Fitting a helical minibinder to a thioredoxin family protein

The chemical problem at this site is to cover exposed methionines and a leucine while also accommodating the serines, threonine, histidine and glutamate around them. Burying nonpolar surface usually helps, but burying a polar group without a partner carries a cost. The target is a thioredoxin family protein from a Clostridiaceae bacterium.

Target sequence: MKKTVKVEVCACTRCSMVGSMEIAQDILLLQSKLDEEGELKYDIELSHISRSDLNKEGYKSPIVFVNDEMFTAADSSTIMDAIVRASKAE

Starting binder sequence: SEVERVGEEAMRKVRNGEASDEEIDEYFVYFMEQVTNAKSKKERKMYVRILKRFRRVVLEAIEAANN

Modelled complex:
């Protein structure tokens, strides 16, 4: 059975203005690349929700969760590294 | 397509000042879900285009409100 890495990218207005869509597209590209290059040991489950409540609490956009670990002021490099590490756990 | 129709309605509502902040958030979530779940490369390209246009319209409305 394949391991699943759950990724949730915040799509609220603020996150959308500072690059959340671009992070999501990079995750989709990463998924395609890993699919081509190797054994399919994991699936990436990508979803979206508005977490504008977290912006009100002072957390910096964009906000991304990888297996329930919260990343703030996220960038594609950091998130893709986290996904790869999570996919190789075990 | 329905995503095109929703996109045009969403942009019209924002331009006319008819969309609340909560509705704008909901539109962004909807469009991001369509992009992520697109069934083909052609479909995803179309949804990305719609999302980028919507983002531009929202930005313009924010800038107009600040004047």
């Amino acid at each position: 059975m394949k391991k699943t890495v759950k990724v949730e990218v915040c799509a609220c207005t603020r996150c959308s203005m500072v690059g959340s869509m671009e992070i999501a597209q990079d995750i989709l590209l990463l998924q395609s690349k890993l699919d081509e290059e190797g054994e399919l040991k994991y699936d990436i489950e990508l979803s979206h929700i508005s977490r504008s409540d977290l912006n009100k609490e002072g957390y910096k956009s964009p906000i991304v969760f990888v297996n329930d670990e919260m990343f703030t002021a996220a960038d594609s490099s950091t998130i893709m590294d986290a996904i790869v590490r999570a996919s190789k756990a075990e | 397509s329905e995503v095109e129709r929703v996109g045009e309605e969403a942009m019209r509502k924002v331009r006319n000042g008819e969309a609340s902040d909560e509705e704008i958030d909901e539109y962004f979530v909807y469009f991001m879900e369509q992009v992520t779940n697109a069934k083909s490369k052609k479909e995803r390209k179309m949804y990305v285009r719609i999302l980028k246009r919507f983002r531009r319209v929202v930005l313009e409305a924010i800038e107009a409100a600040n004047n």

All structures and binding outcomes here came from computational prediction, and none was measured. The 67-residue binder met the target through its second and third helices. Every change was made in the binder, on the best design so far, called the template.

Trial 1 combined F28S, V29L and R55K, for a large predicted loss. Phe28 had covered target Ala11, Thr13, Ser16 and Met17, whereas serine offered only a hydrogen bond to the Ala11 backbone. Leu29 traded target Ser50 for His48, and Lys55 lacked the arginine's salt bridge to target Glu22. Any of these could have contributed.

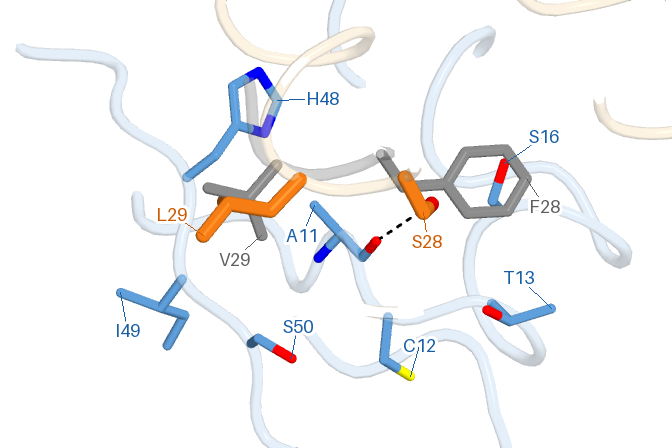
V29L and F28S near target Ala11, Thr13 and Ile49, with old side chains gray, new ones orange and target residues blue. Only one of the repeated predictions is pictured each time, with dashes for its possible hydrogen bonds; the text follows the consensus of the predictions, so the two can differ.

With E33Q, R44M and K52G in trial 2, predicted affinity fell. Gln33 still lay against target His48, but Met44 only grazed target Leu28, and Gly52 gave up the lysine's contact with target Met21. Glycine may also have weakened the third helix.

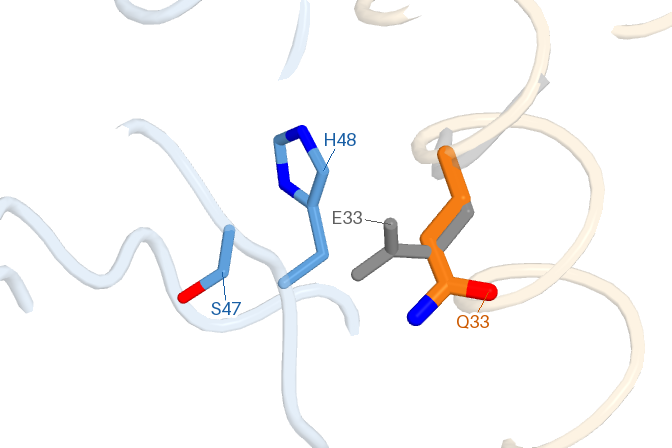
E33Q beside target Ser47 and His48.

Trial 3 introduced R44F, R55H and V58W, and predicted binding was sharply reduced. No reliable pose emerged, so the new contacts are unknown. Histidine probably could not match the reach of Arg55 toward target Glu22, and tryptophan may have crowded target Met17.

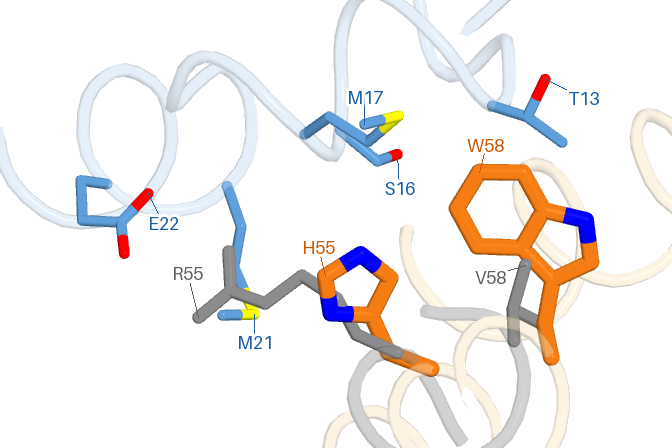
R55H and V58W with target Ser16, Met17 and Glu22.

R44I alone, in trial 4, gave a predicted loss. Arg44 had rested on target Leu28, while isoleucine made no lasting contact. Whether that contact mattered, or the branched nonpolar side chain simply suited this spot poorly, was unclear.

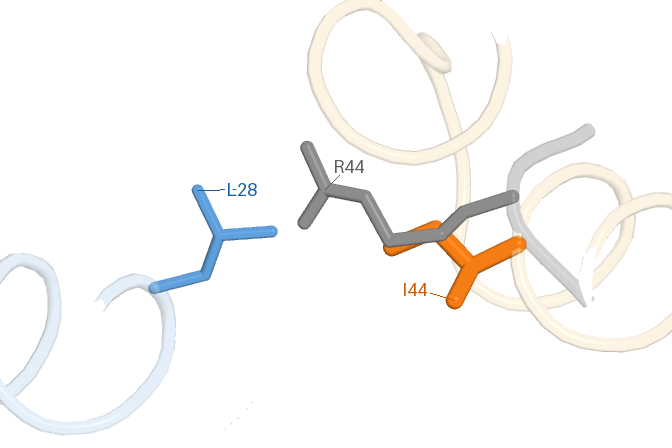
R44I near target Leu28.

In trial 5, M32L, L51A and R55Y lowered predicted affinity steeply. Leu32 and Ala51 both stayed on target Met21. Tyr55, however, lost the hydrogen bond to the target's Ser16 backbone and the salt bridge to Glu22, and binder Leu59 left target Met17. The missing polar bonds were the likeliest cause.

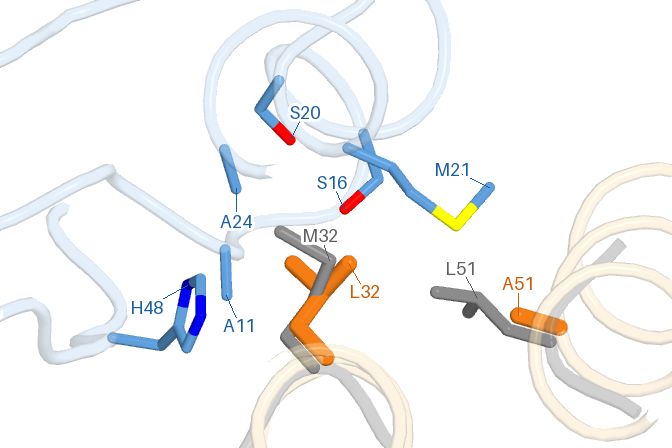
M32L and L51A around target Met21 and His48.

Trial 6 tried K39A, Y47N and V48L, leaving predicted binding essentially unchanged. Positions 39 and 47 had no stable target contact before or after. Leu48 settled on target Met21 and Gln25, which valine had only brushed, but the set brought no net benefit.

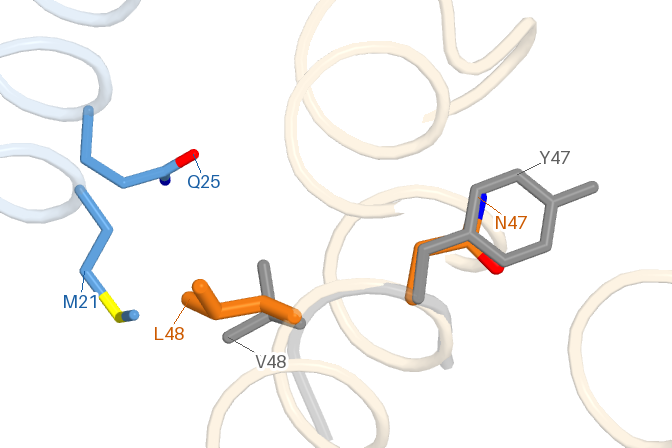
V48L and Y47N with target Met21 and Gln25.

F28Y, V29P and R55K made up trial 7 and produced a large predicted loss. The complex could not be placed with confidence. Proline lacks the backbone NH that a helix needs, so it may have distorted the stretch facing target Ala11, Ile49 and Ser50.

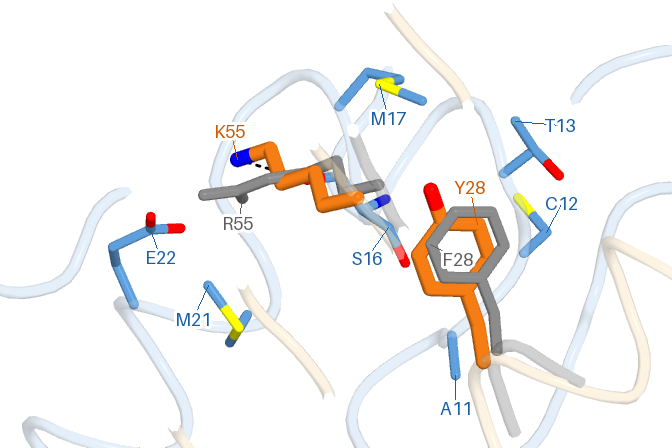
F28Y and R55K with target Thr13, Ser16 and Glu22.

Trial 8 brought D25E, F28S and R55A, and predicted affinity fell far. Again there was no trustworthy pose. The changes lengthened the aspartate that had hydrogen bonded to target Thr13 and Ser50 and removed both the ring and the arginine, perhaps disturbing too many anchors at once.

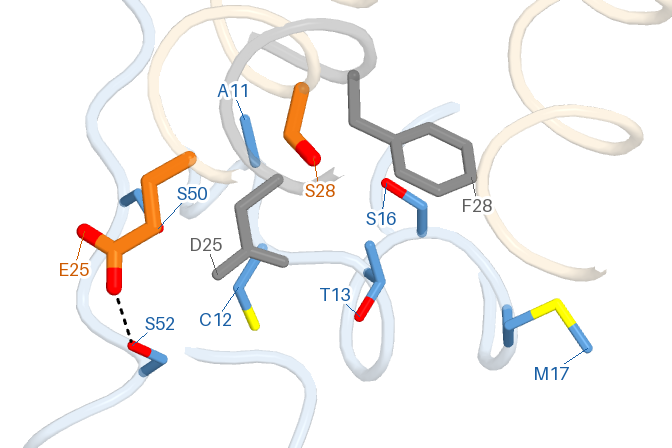
D25E and F28S near target Thr13, Ser16 and Ser50.

After E33I, R44H and L59Y in trial 9, predicted binding was about the same. Ile33 kept the contact with target His48, suggesting that a charge was not essential there. His44 left target Leu28 to skim Gln25, and Tyr59 hardly reached target Met17.

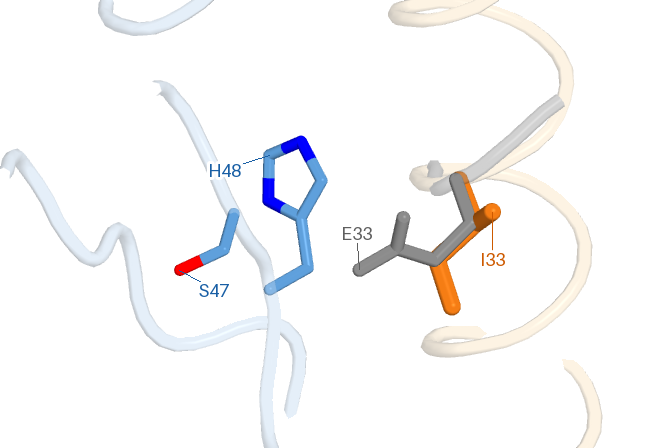
E33I next to target Ser47 and His48.

Trial 10 made K13R, E26D and R44Q, for a predicted gain. Binder positions 13 and 26 had no persistent target contact in either form, and Gln44 touched target Leu28 more lightly than arginine had. The contacts did not explain the result. This design became the template.

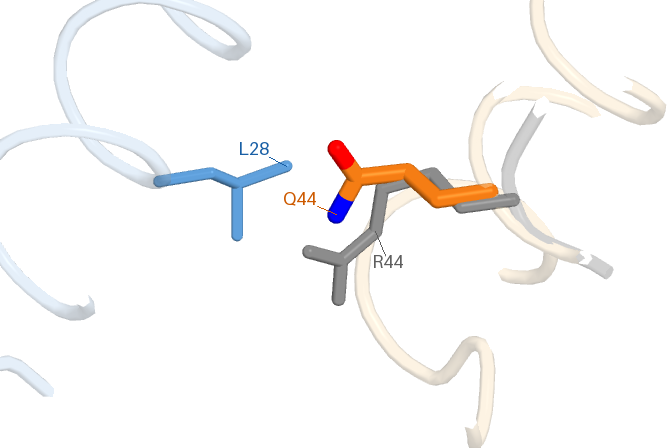
R44Q near target Leu28.

With F28L, Q44R and V48L in trial 11, predicted binding was reduced. Arg44 regained target Leu28 and Leu48 added target Met21, but Leu28 of the binder lost the ring's contact with target Ala11. The smaller side chain may have covered that patch less well, though undoing R44Q could also have mattered.

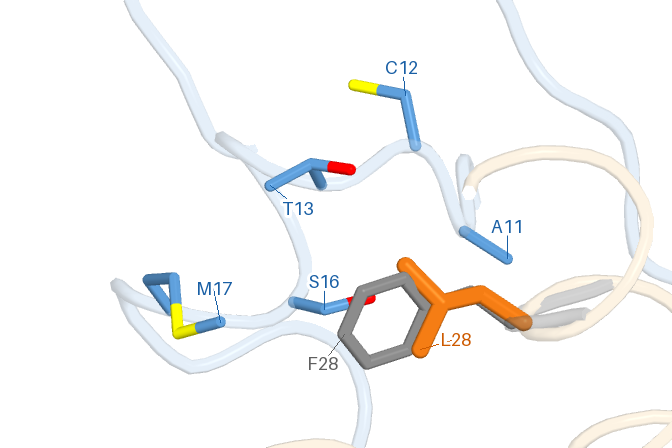
F28L with target Ala11, Thr13 and Ser16.

Trial 12 tested F28H by itself, and predicted affinity fell. Histidine kept the contacts with target Ala11, Thr13 and Ser16 and even added a hydrogen bond to Ser16. That bond apparently did not repay the cost of burying a smaller, more polar ring.

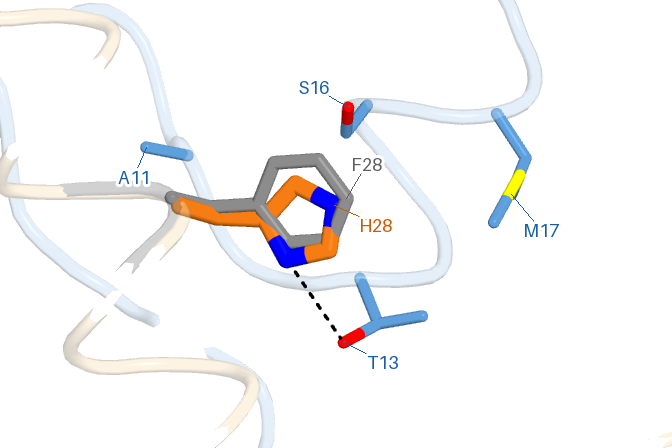
H28 replacing Phe28 in F28H, beside target Ala11, Thr13 and Ser16.

D25V, the only change in trial 13, led to a predicted loss. Asp25 had hydrogen bonded to the backbone of target Thr13 and to the Thr13, Ser50 and Ser52 side chains. Valine merely touched target Cys12, and binder Val29 slipped off target Ile49 and Ser50. This cluster of donors seems to need a well-placed acceptor.

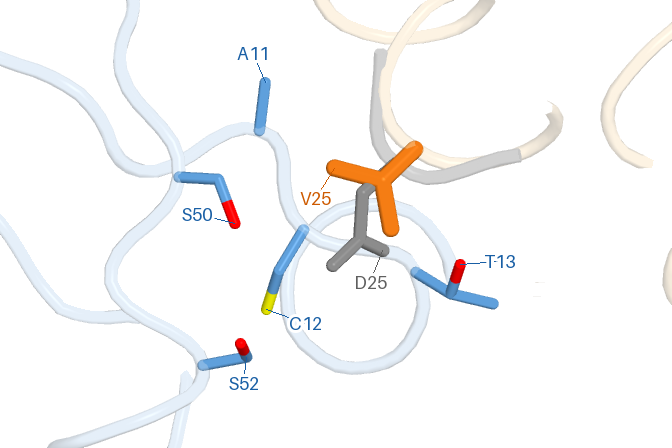
D25V among target Cys12, Thr13, Ser50 and Ser52.

Trial 14 combined D25T, V48Q and R55L, and predicted binding was greatly reduced. Thr25 kept a hydrogen bond to target Thr13 but none to the serines, and Gln48 scarcely met target Gln25. Leu55 still lay on target Met17 but could bond to neither Ser16 nor Glu22. Weakening both polar anchors probably compounded the damage.

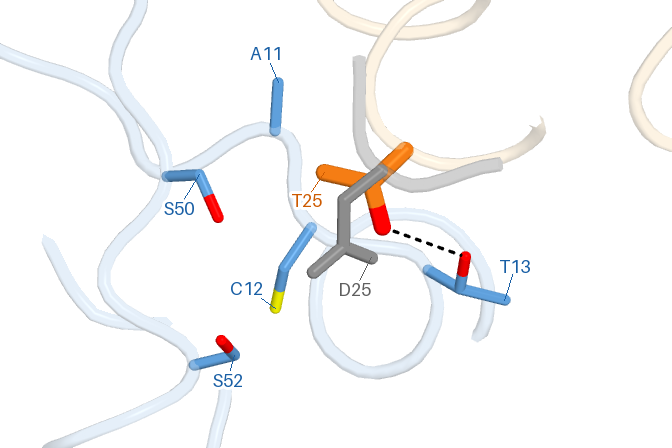
D25T with target Thr13, Ser50 and Ser52.

V29I, M32A and Q44L followed in trial 15, with a large predicted loss. Ile29 added target Ala11, and Leu44 had no regular partner. Ala32 stayed by target His48 but could not reach Ala11 or Met21 as methionine had, plausibly leaving a hollow in the middle of the interface.

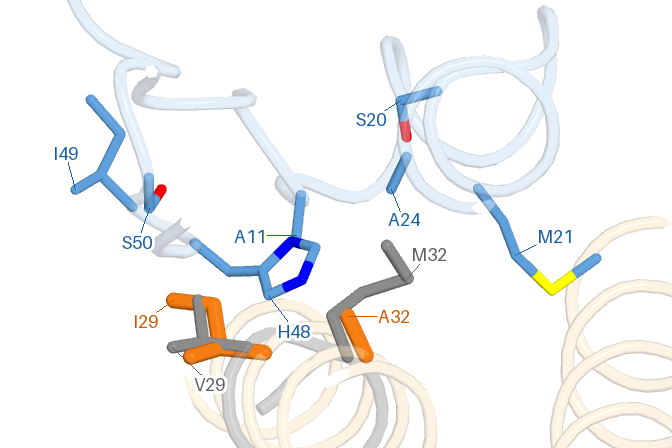
V29I and M32A with target Ala11, Met21 and His48.

In trial 16, K52E left predicted affinity roughly level. Glutamate all but let go of target Met21, while binder Arg55 picked up that contact. In this template, position 52 tolerated a reversed charge.

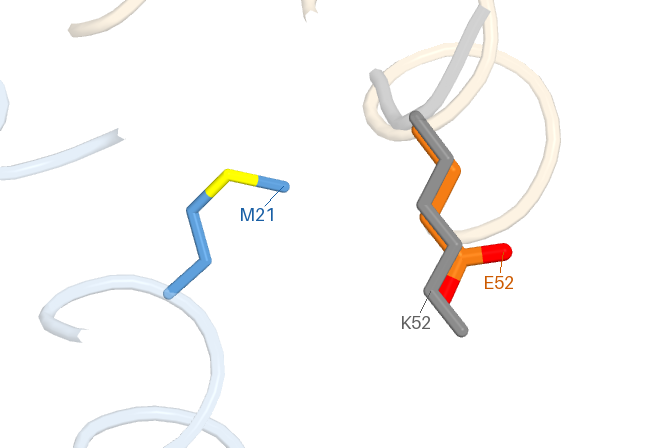
K52E beside target Met21.

Trial 17 introduced I24V, E33L and R55Y, and predicted affinity dropped sharply. Val24 sat more firmly on target Thr13, and Leu33 remained on target His48. Tyr55 kept target Met17 but again lacked the bonds to Ser16 and Glu22, which pointed to the missing arginine without isolating it.

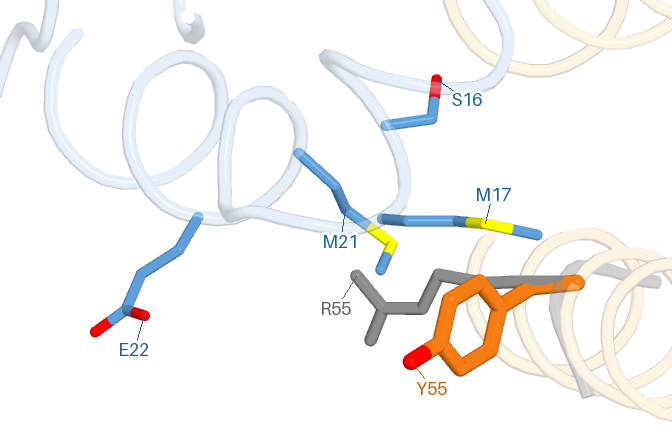
R55Y with target Ser16, Met17 and Glu22.

With V48L, R56Q and L59F in trial 18, predicted binding was improved. Leu48 and Phe59 kept their predecessors' partners, target Gln25 and Met17, and Gln56 made no steady contact. Binder Lys41 gained a hydrogen bond to target Ser32, and Arg55 took over target Met21 from Lys52. The larger side chains may have fitted more snugly, but no single change could be credited. The template now carried all three.

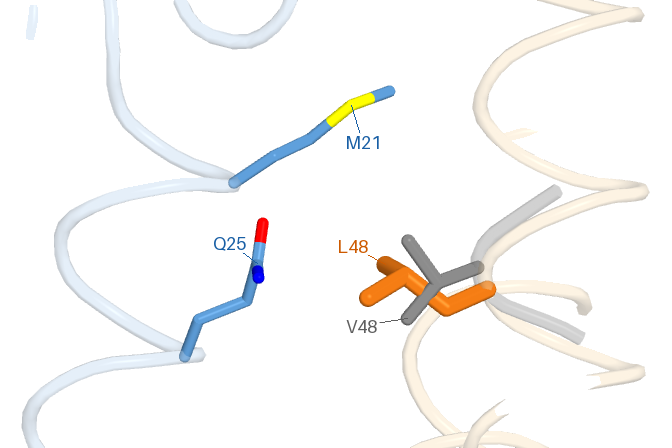
V48L near target Met21 and Gln25.

Trial 19 made L51A alone, for a large predicted gain, and the change was kept. Alanine still touched target Met21. Binder Lys52 now formed a salt bridge with target Glu22 and a hydrogen bond with Gln25, and the Met32 backbone bonded to target His48. The smaller side chain probably let the binder settle closer. Trial 5 had included the same change, where the accompanying substitutions may have masked any benefit.

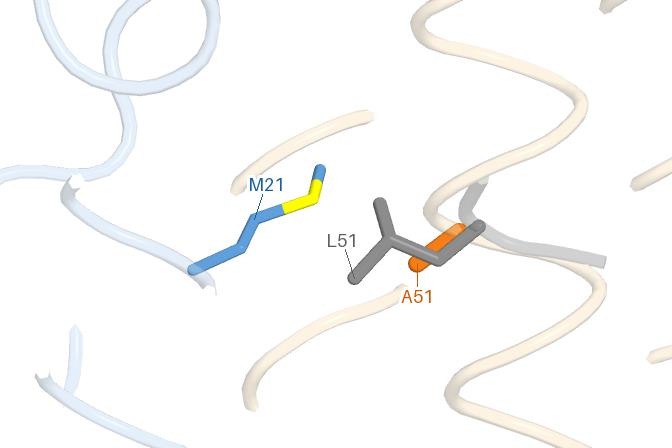
L51A against target Met21.

That design was the best overall, carrying K13R, E26D, R44Q, V48L, L51A, R56Q and L59F. Its predicted binding was far better than that of the start, and its interface was modelled with confidence.

Final binder sequence: SEVERVGEEAMRRVRNGEASDEEIDDYFVYFMEQVTNAKSKKEQKMYLRIAKRFRQVVFEAIEAANN

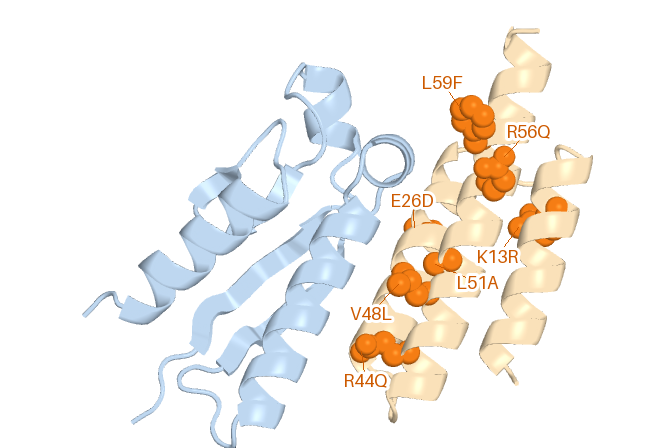
The final complex, with the target pale blue, the binder pale orange and side chains that differ from the start as orange spheres.

The predictions favor a nonpolar core held by polar anchors. On the second helix, that means aspartate at 25 for target Thr13, Ser50 and Ser52, phenylalanine at 28 over target Ala11, Thr13 and Ser16, and a long nonpolar side chain at 32 between target Met21 and His48. Binder Val29 covers target Ile49 and Ser50, while Glu33 and Thr36 meet His48.

On the third helix, the predictions favor small alanine at 51 against target Met21, lysine at 52 once it can reach target Glu22 and Gln25, and arginine at 55 to span target Ser16, Met17 and Glu22. Every design without that arginine had a large predicted loss, although each carried other changes too. Leu48 against target Gln25 and Val58 and Phe59 against Met17 complete the surface. The predictions argue against a nonpolar residue at 25, a polar ring at 28 and isoleucine at 44 and, less directly, against shrinking position 32 or putting proline or glycine in these helices.